A helical minibinder against a putative 8-oxo-dGTP diphosphatase

The binder covers two helices near the C-terminus of a putative 8-oxo-dGTP diphosphatase from Actinomycetes, together with a loop near its N-terminus. This surface mixes nonpolar side chains with acidic and basic ones. The 73-residue binder meets it mainly through its long second helix, with further contacts from its first. All structures and outcomes described here are computed rather than measured.

Target sequence: MRDPRVVGQGVPHRRVHFHDPEAPTASVVTPSVFVSVRNERGQLLLVRRCDSGTWELPGGRVDVGESAVAAALRETVEETGVRVRITGLVGLFTDPAHVIESAGDETRQQFVVCFHAWLISGEPRPDLHETSYAAWMDPIDIAALPMEPGAHRLIRHALSGASDPHLD

Starting binder sequence: SEDERDDRTEREFLARGAQYKAMIAADPGSERIHAEYHQLILDADDFQIDREDRQQERRNRERDRLGLGRRRR

Backbone model:
Amino acid sequence: MRDPRVVGQGVPHRRVHFHDPEAPTASVVTPSVFVSVRNERGQLLLVRRCDSGTWELPGGRVDVGESAVAAALRETVEETGVRVRITGLVGLFTDPAHVIESAGDETRQQFVVCFHAWLISGEPRPDLHETSYAAWMDPIDIAALPMEPGAHRLIRHALSGASDPHLD
Amino acid sequence: SEDERDDRTEREFLARGAQYKAMIAADPGSERIHAEYHQLILDADDFQIDREDRQQERRNRERDRLGLGRRRR
């Protein structure tokens, strides 16, 4: 059980590579979802990772037997306690230069489906296993948070107001 | 340094954000102020994306120099 006061320290290597020619070769493409949840004040729901102390949208890998929407709903409630309605697609974020290596796992190429969502109910709370904090954030304040690599890209597109989803 | 300039730019975005929050509190119905604040938010995210790209490229160049040694003429 991780102590929420000890964030990022003592964690085995987890490295996120983006356009890094020295990144290890991925052995698998892993579908993941992230969810841009807005509330009535226009704030975004963010979580802080226990392992790195960096912030990101709620999300995670799609399990065998799940649709992307089912994974998005499950991850949001598991990580934050917040229940949401999916309202649309922010985009597909599938750059093959986005590679994650973790201790004990295969090196993976990210394949991200990011959704728009709206708050139904609940107050953010961390799961204290993978996330140490969950909070509503004003979007301008997000820009100065220590963010997971690539999270600013998801958030930028989520906030753009564009009617068409991002595709890559 | 580039990092020092980037830290200043980030602080400037936050300071302008605080100014817009105050203006919205004083005039919550202003569509113009809300639109300007929204654009500031998008600009701040664009800055951070660009900063991350520049930091990664700087790391790539540093590794190339260390791996190849100094260029010879």

Each variant is made from and compared with the working design, meaning the best design so far. Target residues are identified as such, and all others belong to the binder.

1. Tyr37→Arg with Asn60→Ser, both in the second helix, gives a far poorer predicted binder. In the starting design, Tyr37 rests against target Ile140 and Asn60 against target Pro21. The variant cannot be placed reliably, so its contacts are unknown. Exchanging an aromatic ring for a charge beside isoleucine is plausibly costly, although either replacement could be responsible.

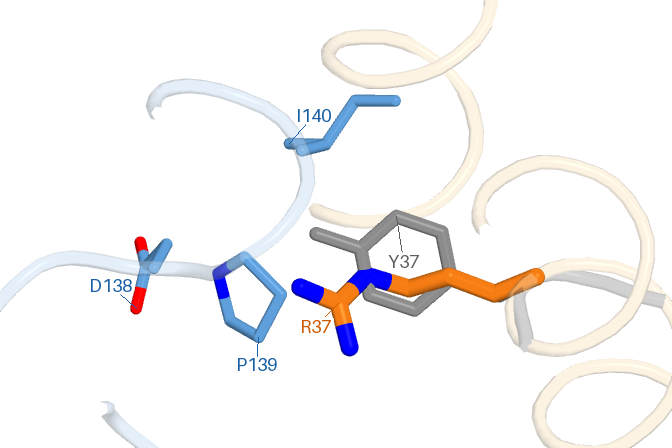
Tyr37→Arg overlaid on the earlier pose near target Asp138, Pro139 and Ile140, with the old side chain gray, the new one orange and target residues blue. The close-ups each come from a single predicted structure, whose polar contacts are dashed; the discussion ignores those that don't recur across predictions.

2. The variant with Ala15→Glu and Asp45→Asn is a better predicted binder and becomes the working design. Position 15, in the first helix, makes no lasting target contact before or after. Asn45, in the second, lies against target Arg156 as aspartate did, and Gln56 gains contact with target His19. These contacts do not clearly explain the improvement.

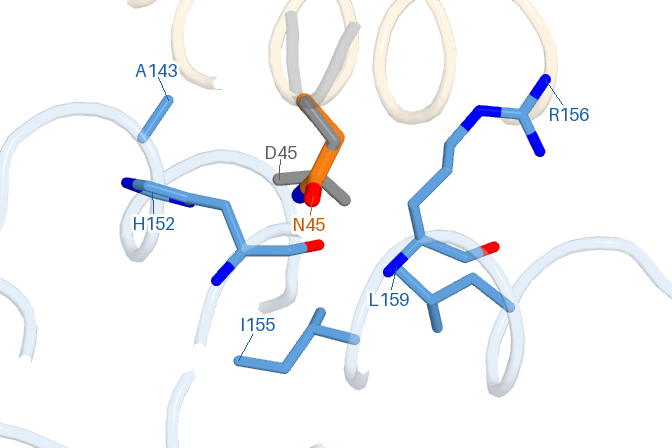
Asp45→Asn with target Ala143, His152, Ile155, Arg156 and Leu159.

3. Combining Ile41→Val and Ile49→Ala yields a much poorer predicted binder. Val41 still meets target Pro139 and Ile140, but where Ile49 spans target His152, Arg153 and Arg156, alanine reaches only Arg153. Gln56 also leaves target His19, and new contacts from His38 and Leu42 to target Ser160 do not compensate. Lost nonpolar coverage at position 49 seems the likelier cause.

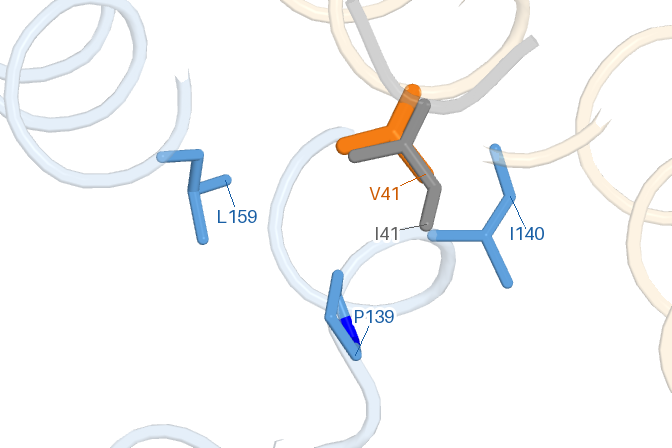
Ile41→Val beside target Pro139, Ile140 and Leu159.

4. With Gln48→Ile and Asp53→Glu, the design is a poorer predicted binder. Glu53 preserves the salt bridge to target Arg153. Ile48 stays against target Ala143 and His152, but its hydrocarbon side chain cannot make glutamine's hydrogen bond to the Ala143 backbone. That loss may contribute, as may the loss of contact between Glu10 and target Ala144.

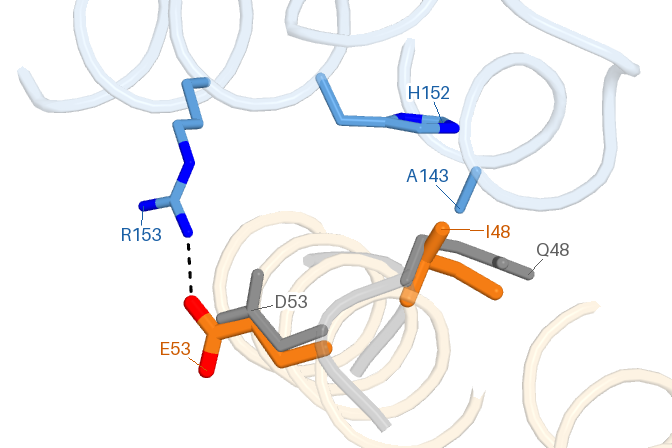
Gln48→Ile and Asp53→Glu with target Ala143, His152 and Arg153.

5. Leu14→Phe and Glu52→Trp together make a far poorer predicted binder. In the working design, Leu14 of the first helix sits against target Ala144, while Glu52 only grazes target Gly150, His152 and Arg153. No dependable arrangement emerges for the variant. One or both aromatic rings may be too bulky for the available space.

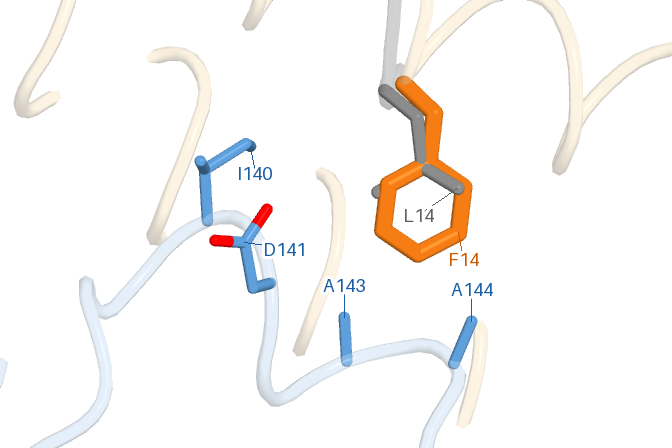
Leu14→Phe near target Ile140, Asp141, Ala143 and Ala144.

6. The pair His38→Asp and Asp46→Tyr produces a much poorer predicted binder. Position 38 loses its hydrogen bond to the backbone of target Leu159. Asp46 forms a salt bridge with target Arg156, whereas tyrosine scarcely reaches it, and Leu42 also loses contact with that arginine. A looser fit around this target helix is a reasonable explanation.

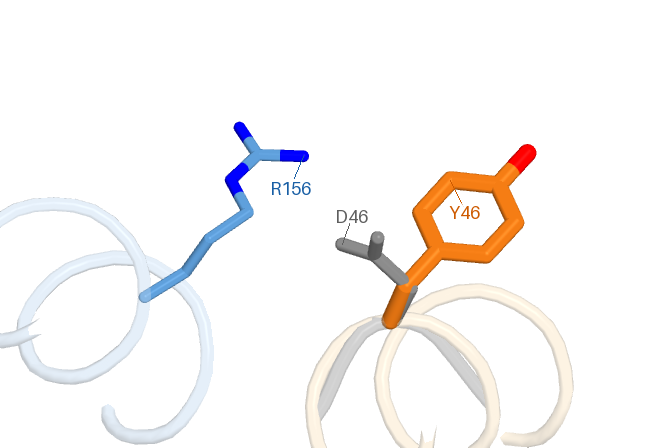
Asp46→Tyr beside target Arg156.

7. A variant carrying Leu40→Val and Asp46→Phe is a far poorer predicted binder. Its position on the target is uncertain. Valine shortens a side chain that leans on target Ile140, and phenylalanine removes the charge that pairs with target Arg156, so the interface may be weakened on both target helices at once.

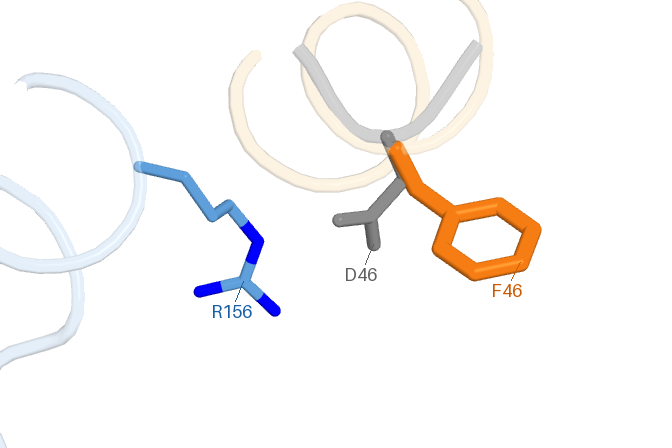
Asp46→Phe overlaid on the earlier pose beside target Arg156.

8. His38→Tyr with Gly69→Trp results in a much poorer predicted binder. Tyr38 retains the hydrogen bond to the backbone of target Leu159 and adds others to target Ser160 and Gly161, while Glu52 gains one to target Gly150. In the binder's terminal loop, position 69 loses only a glancing contact with target Glu22. The contacts do not account for the result, which shows that extra hydrogen bonds need not improve a prediction.

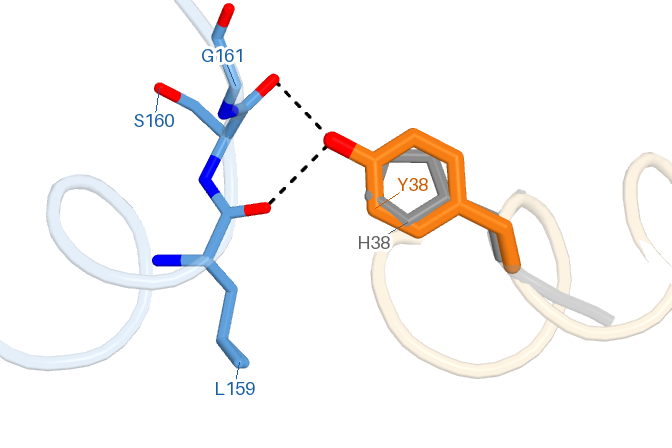
His38→Tyr with target Leu159, Ser160 and Gly161.

9. Introducing Leu42→His and Gln48→Met makes the design a far poorer predicted binder. Leu42 ordinarily lies across target Arg156 and Leu159, and Gln48 hydrogen-bonds to the backbone of target Ala143. The variant has no trustworthy placement. A polar ring may suit the first site badly, and methionine lacks the amide used at the second.

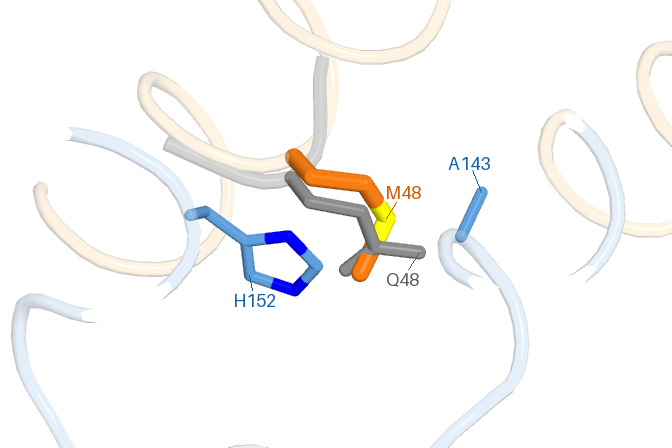
Gln48→Met overlaid on the earlier pose near target Ala143 and His152.

10. Asp46→Glu and Gln48→Tyr give a much poorer predicted binder. The modelled complex is too uncertain for contacts to be assigned. Glutamate keeps the charge facing target Arg156 but extends it farther, while tyrosine brings a large ring toward target Ala143 and His152. Either could disturb the fit.

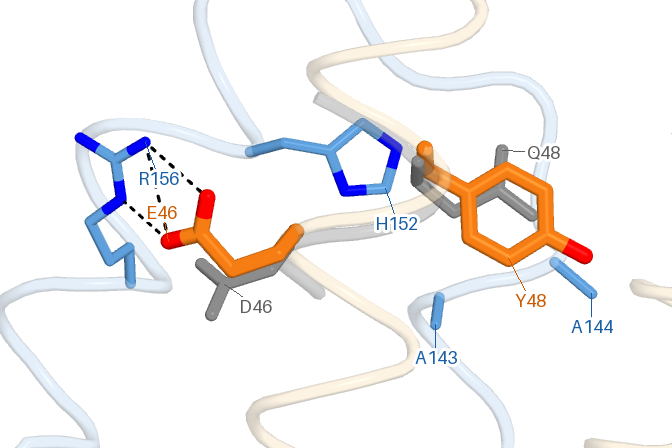
Gln48→Tyr and Asp46→Glu with target Ala143, Ala144, His152 and Arg156.

11. With Glu10→Lys and Asn45→Phe, the variant is a better predicted binder, and both replacements enter the working design. Asn45 touches only target Arg156, whereas Phe45 reaches target Ile142, Ala143, His152, Ile155, Arg156 and Leu159, apparently filling a largely nonpolar groove between the two helices. Lys10 keeps contact with target Ala144 and adds a hydrogen bond to its backbone. Glu52 gains a hydrogen bond to target His152, while Gln48 loses both its bond and its contact with target Ala143. Burial of the ring is an attractive explanation, though the effect of Lys10 is not separated here.

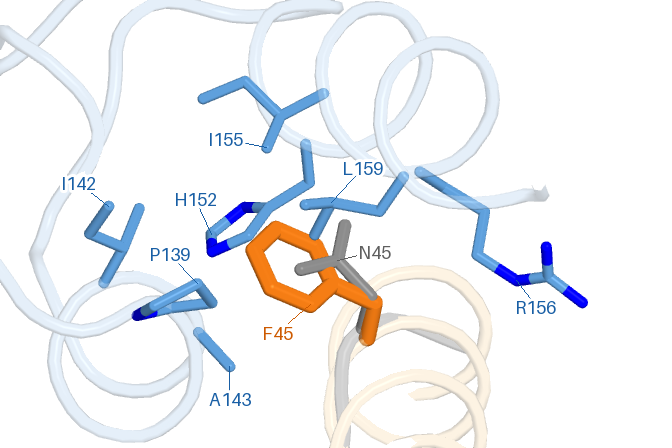
Asn45→Phe among target Pro139, Ile142, Ala143, His152, Ile155, Arg156 and Leu159.

12. Phe45→Tyr with Asp46→Gln gives a comparable predicted binder and is not retained. Tyr45 keeps the ring's contacts and hydrogen-bonds to the backbone of target Pro139. Gln46 exchanges the salt bridge with target Arg156 for a hydrogen bond. Leu42 and Gln48 gain hydrogen bonds, and His38 loses its own. A charge at position 46 thus appears dispensable in this setting.

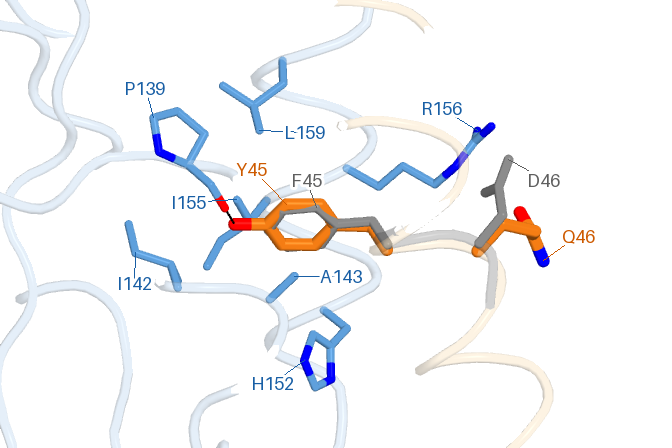
Phe45→Tyr and Asp46→Gln with target residues including Pro139, His152 and Arg156.

13. The variant bearing Ile49→Val and Arg70→Leu is a similar predicted binder, and the working design stands. Val49 holds target His152 and Arg153 but no longer reaches Arg156. Loop position 70 loses contact with target Glu22, and Gln48 regains its hydrogen bond to target Ala143. A smaller branched side chain seems sufficient at position 49.

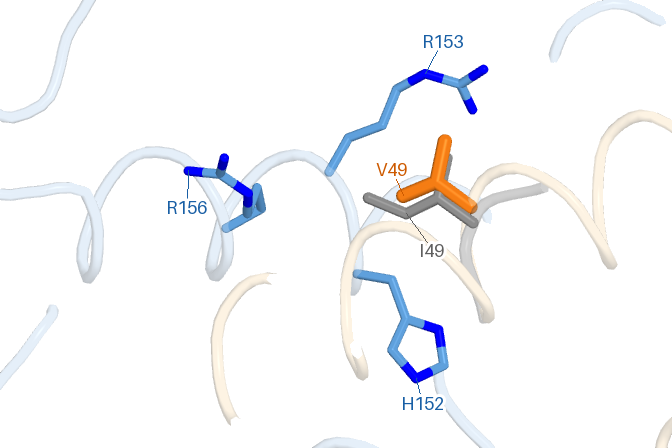
Ile49→Val beside target His152, Arg153 and Arg156.

14. Lys10→Gln and Ala22→Glu, both in the first helix, yield an essentially equivalent predicted binder and are not kept. Gln10 still touches target Ala144 without bonding to its backbone, and binder position 22 has no persistent contact in either form. The lysine's hydrogen bond therefore seems to contribute little.

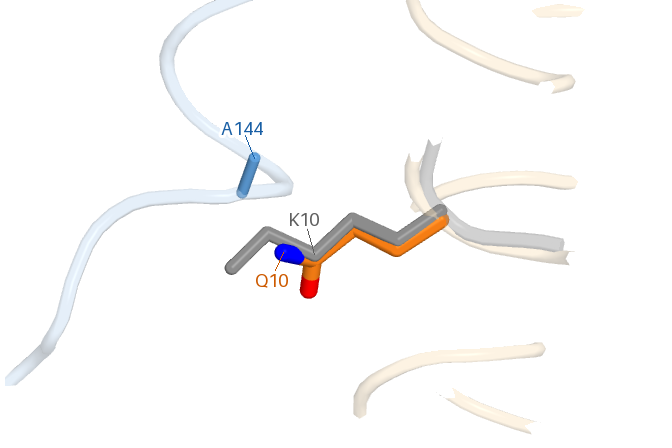
Lys10→Gln beside target Ala144.

15. After His38→Ser and Glu52→His, the design is about as good a predicted binder as before, and neither replacement is adopted. Ser38 gives up the hydrogen bond to the backbone of target Leu159. His52 bonds to target His152 as glutamate did, and Gln48 recovers its bond to target Ala143. The bond from position 38 appears nonessential.

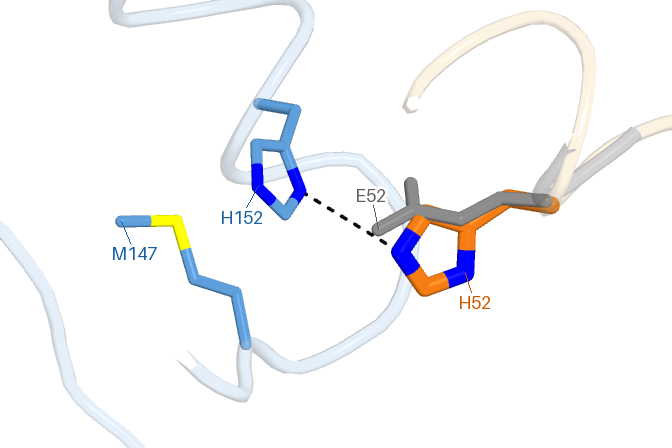
Glu52→His with target Met147 and His152.

16. Ile41→Phe with Arg72→Leu makes a comparable predicted binder, leaving the working design unchanged. Phe41 keeps target Pro139 and Ile140 and also reaches target Leu159, while loop position 72 has no stable contact either way. The His38 hydrogen bond shifts to target Ser160, which Leu42 now touches, and Asp46 fits less closely against target Arg156. These gains and losses may cancel.

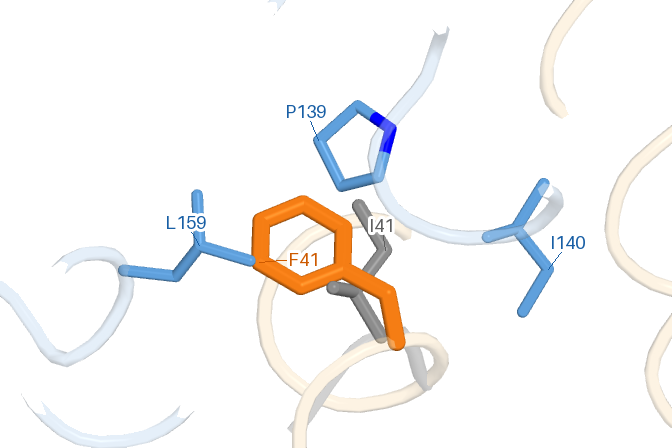
Ile41→Phe near target Pro139, Ile140 and Leu159.

17. Pairing Lys10→Gln with Leu68→Asp gives a similar predicted binder that is not carried forward. Glutamine again maintains contact with target Ala144 without the hydrogen bond. Neither leucine nor aspartate at loop position 68 engages the target consistently, which may be why the added charge is tolerated.

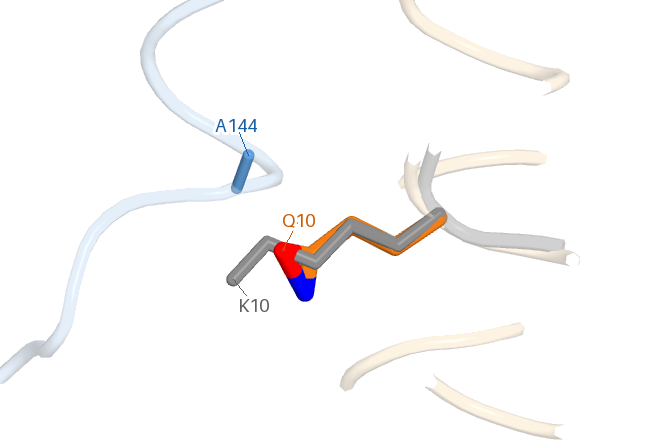
Lys10→Gln with target Ala144.

18. The variant with Phe45→Ile and Asp46→Gly is a poorer predicted binder. Ile45 retains target Ala143, His152 and Arg156 but loses target Ile142, Ile155 and Leu159. Gly46 cannot form the salt bridge to target Arg156, and Leu14 parts from target Ala144. Added contacts from Leu42 and Gln48 do not make up the difference. An underfilled groove, the missing polar partner and glycine's low helix propensity could all contribute.

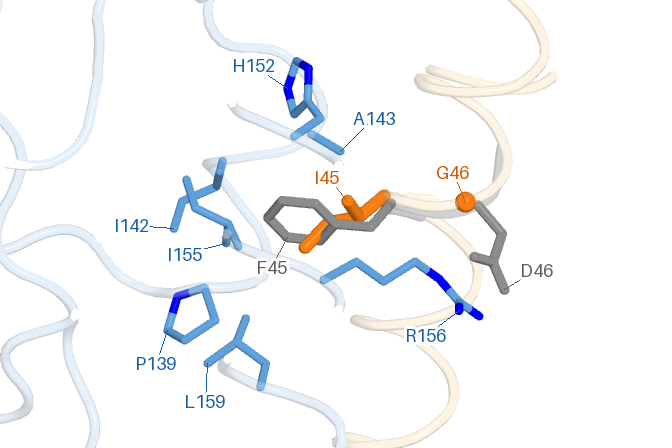
Phe45→Ile and Asp46→Gly with target residues including Ile142, Ile155, Arg156 and Leu159.

The best design overall is variant 11, which differs from the start by Glu10→Lys, Ala15→Glu and Asp45→Phe, the last by way of asparagine. It is a far better predicted binder than the starting design, and its interface is modelled with confidence.

Final binder sequence: SEDERDDRTKREFLERGAQYKAMIAADPGSERIHAEYHQLILDAFDFQIDREDRQQERRNRERDRLGLGRRRR

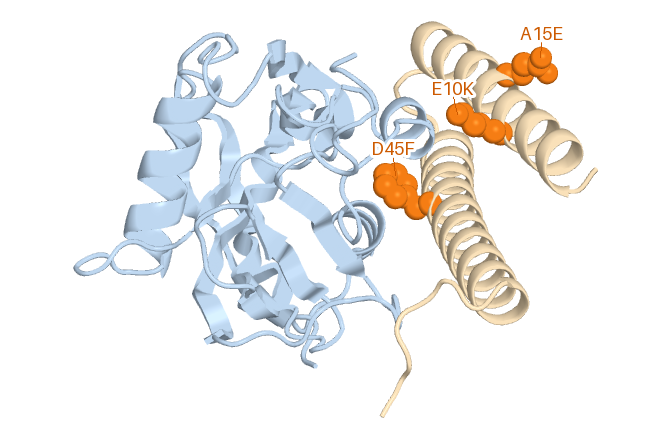
The final complex, with the target pale blue, the binder pale orange and side chains that differ from the start as orange spheres.

For this target, the predictions favor an aromatic ring, phenylalanine or tyrosine, at binder position 45, in the groove lined by target Ile142, Ala143, His152, Ile155, Arg156 and Leu159. Nonpolar contacts surround it: Tyr37, Leu40 and Ile41 cover target Ile140, Leu42 meets target Arg156 and Leu159, and Leu14 meets target Ala144. Position 41 accepts phenylalanine, and position 49 suits isoleucine or valine against target His152 and Arg153. The favored polar residues are aspartate or glutamine at 46, facing target Arg156, and glutamine at 48. Salt bridges from Lys21 to target Asp138 and Asp141, Asp53 to target Arg153, and Arg63 to target Asp20 border the site, although no variant removes these charges. Position 10 accepts lysine or glutamine, and position 52 glutamate or histidine.

The predictions disfavor variants with aromatics, glutamate or glycine at 46, or with isoleucine, methionine or tyrosine at 48. The same holds for shortening to Val40, Val41 or Ala49, for polar Arg37 or His42, for Asp38 or Tyr38, and for bulky Phe14, Trp52 or Trp69. Because the replacements come in pairs, each of these cautions rests on a combination and may not hold for the replacement alone.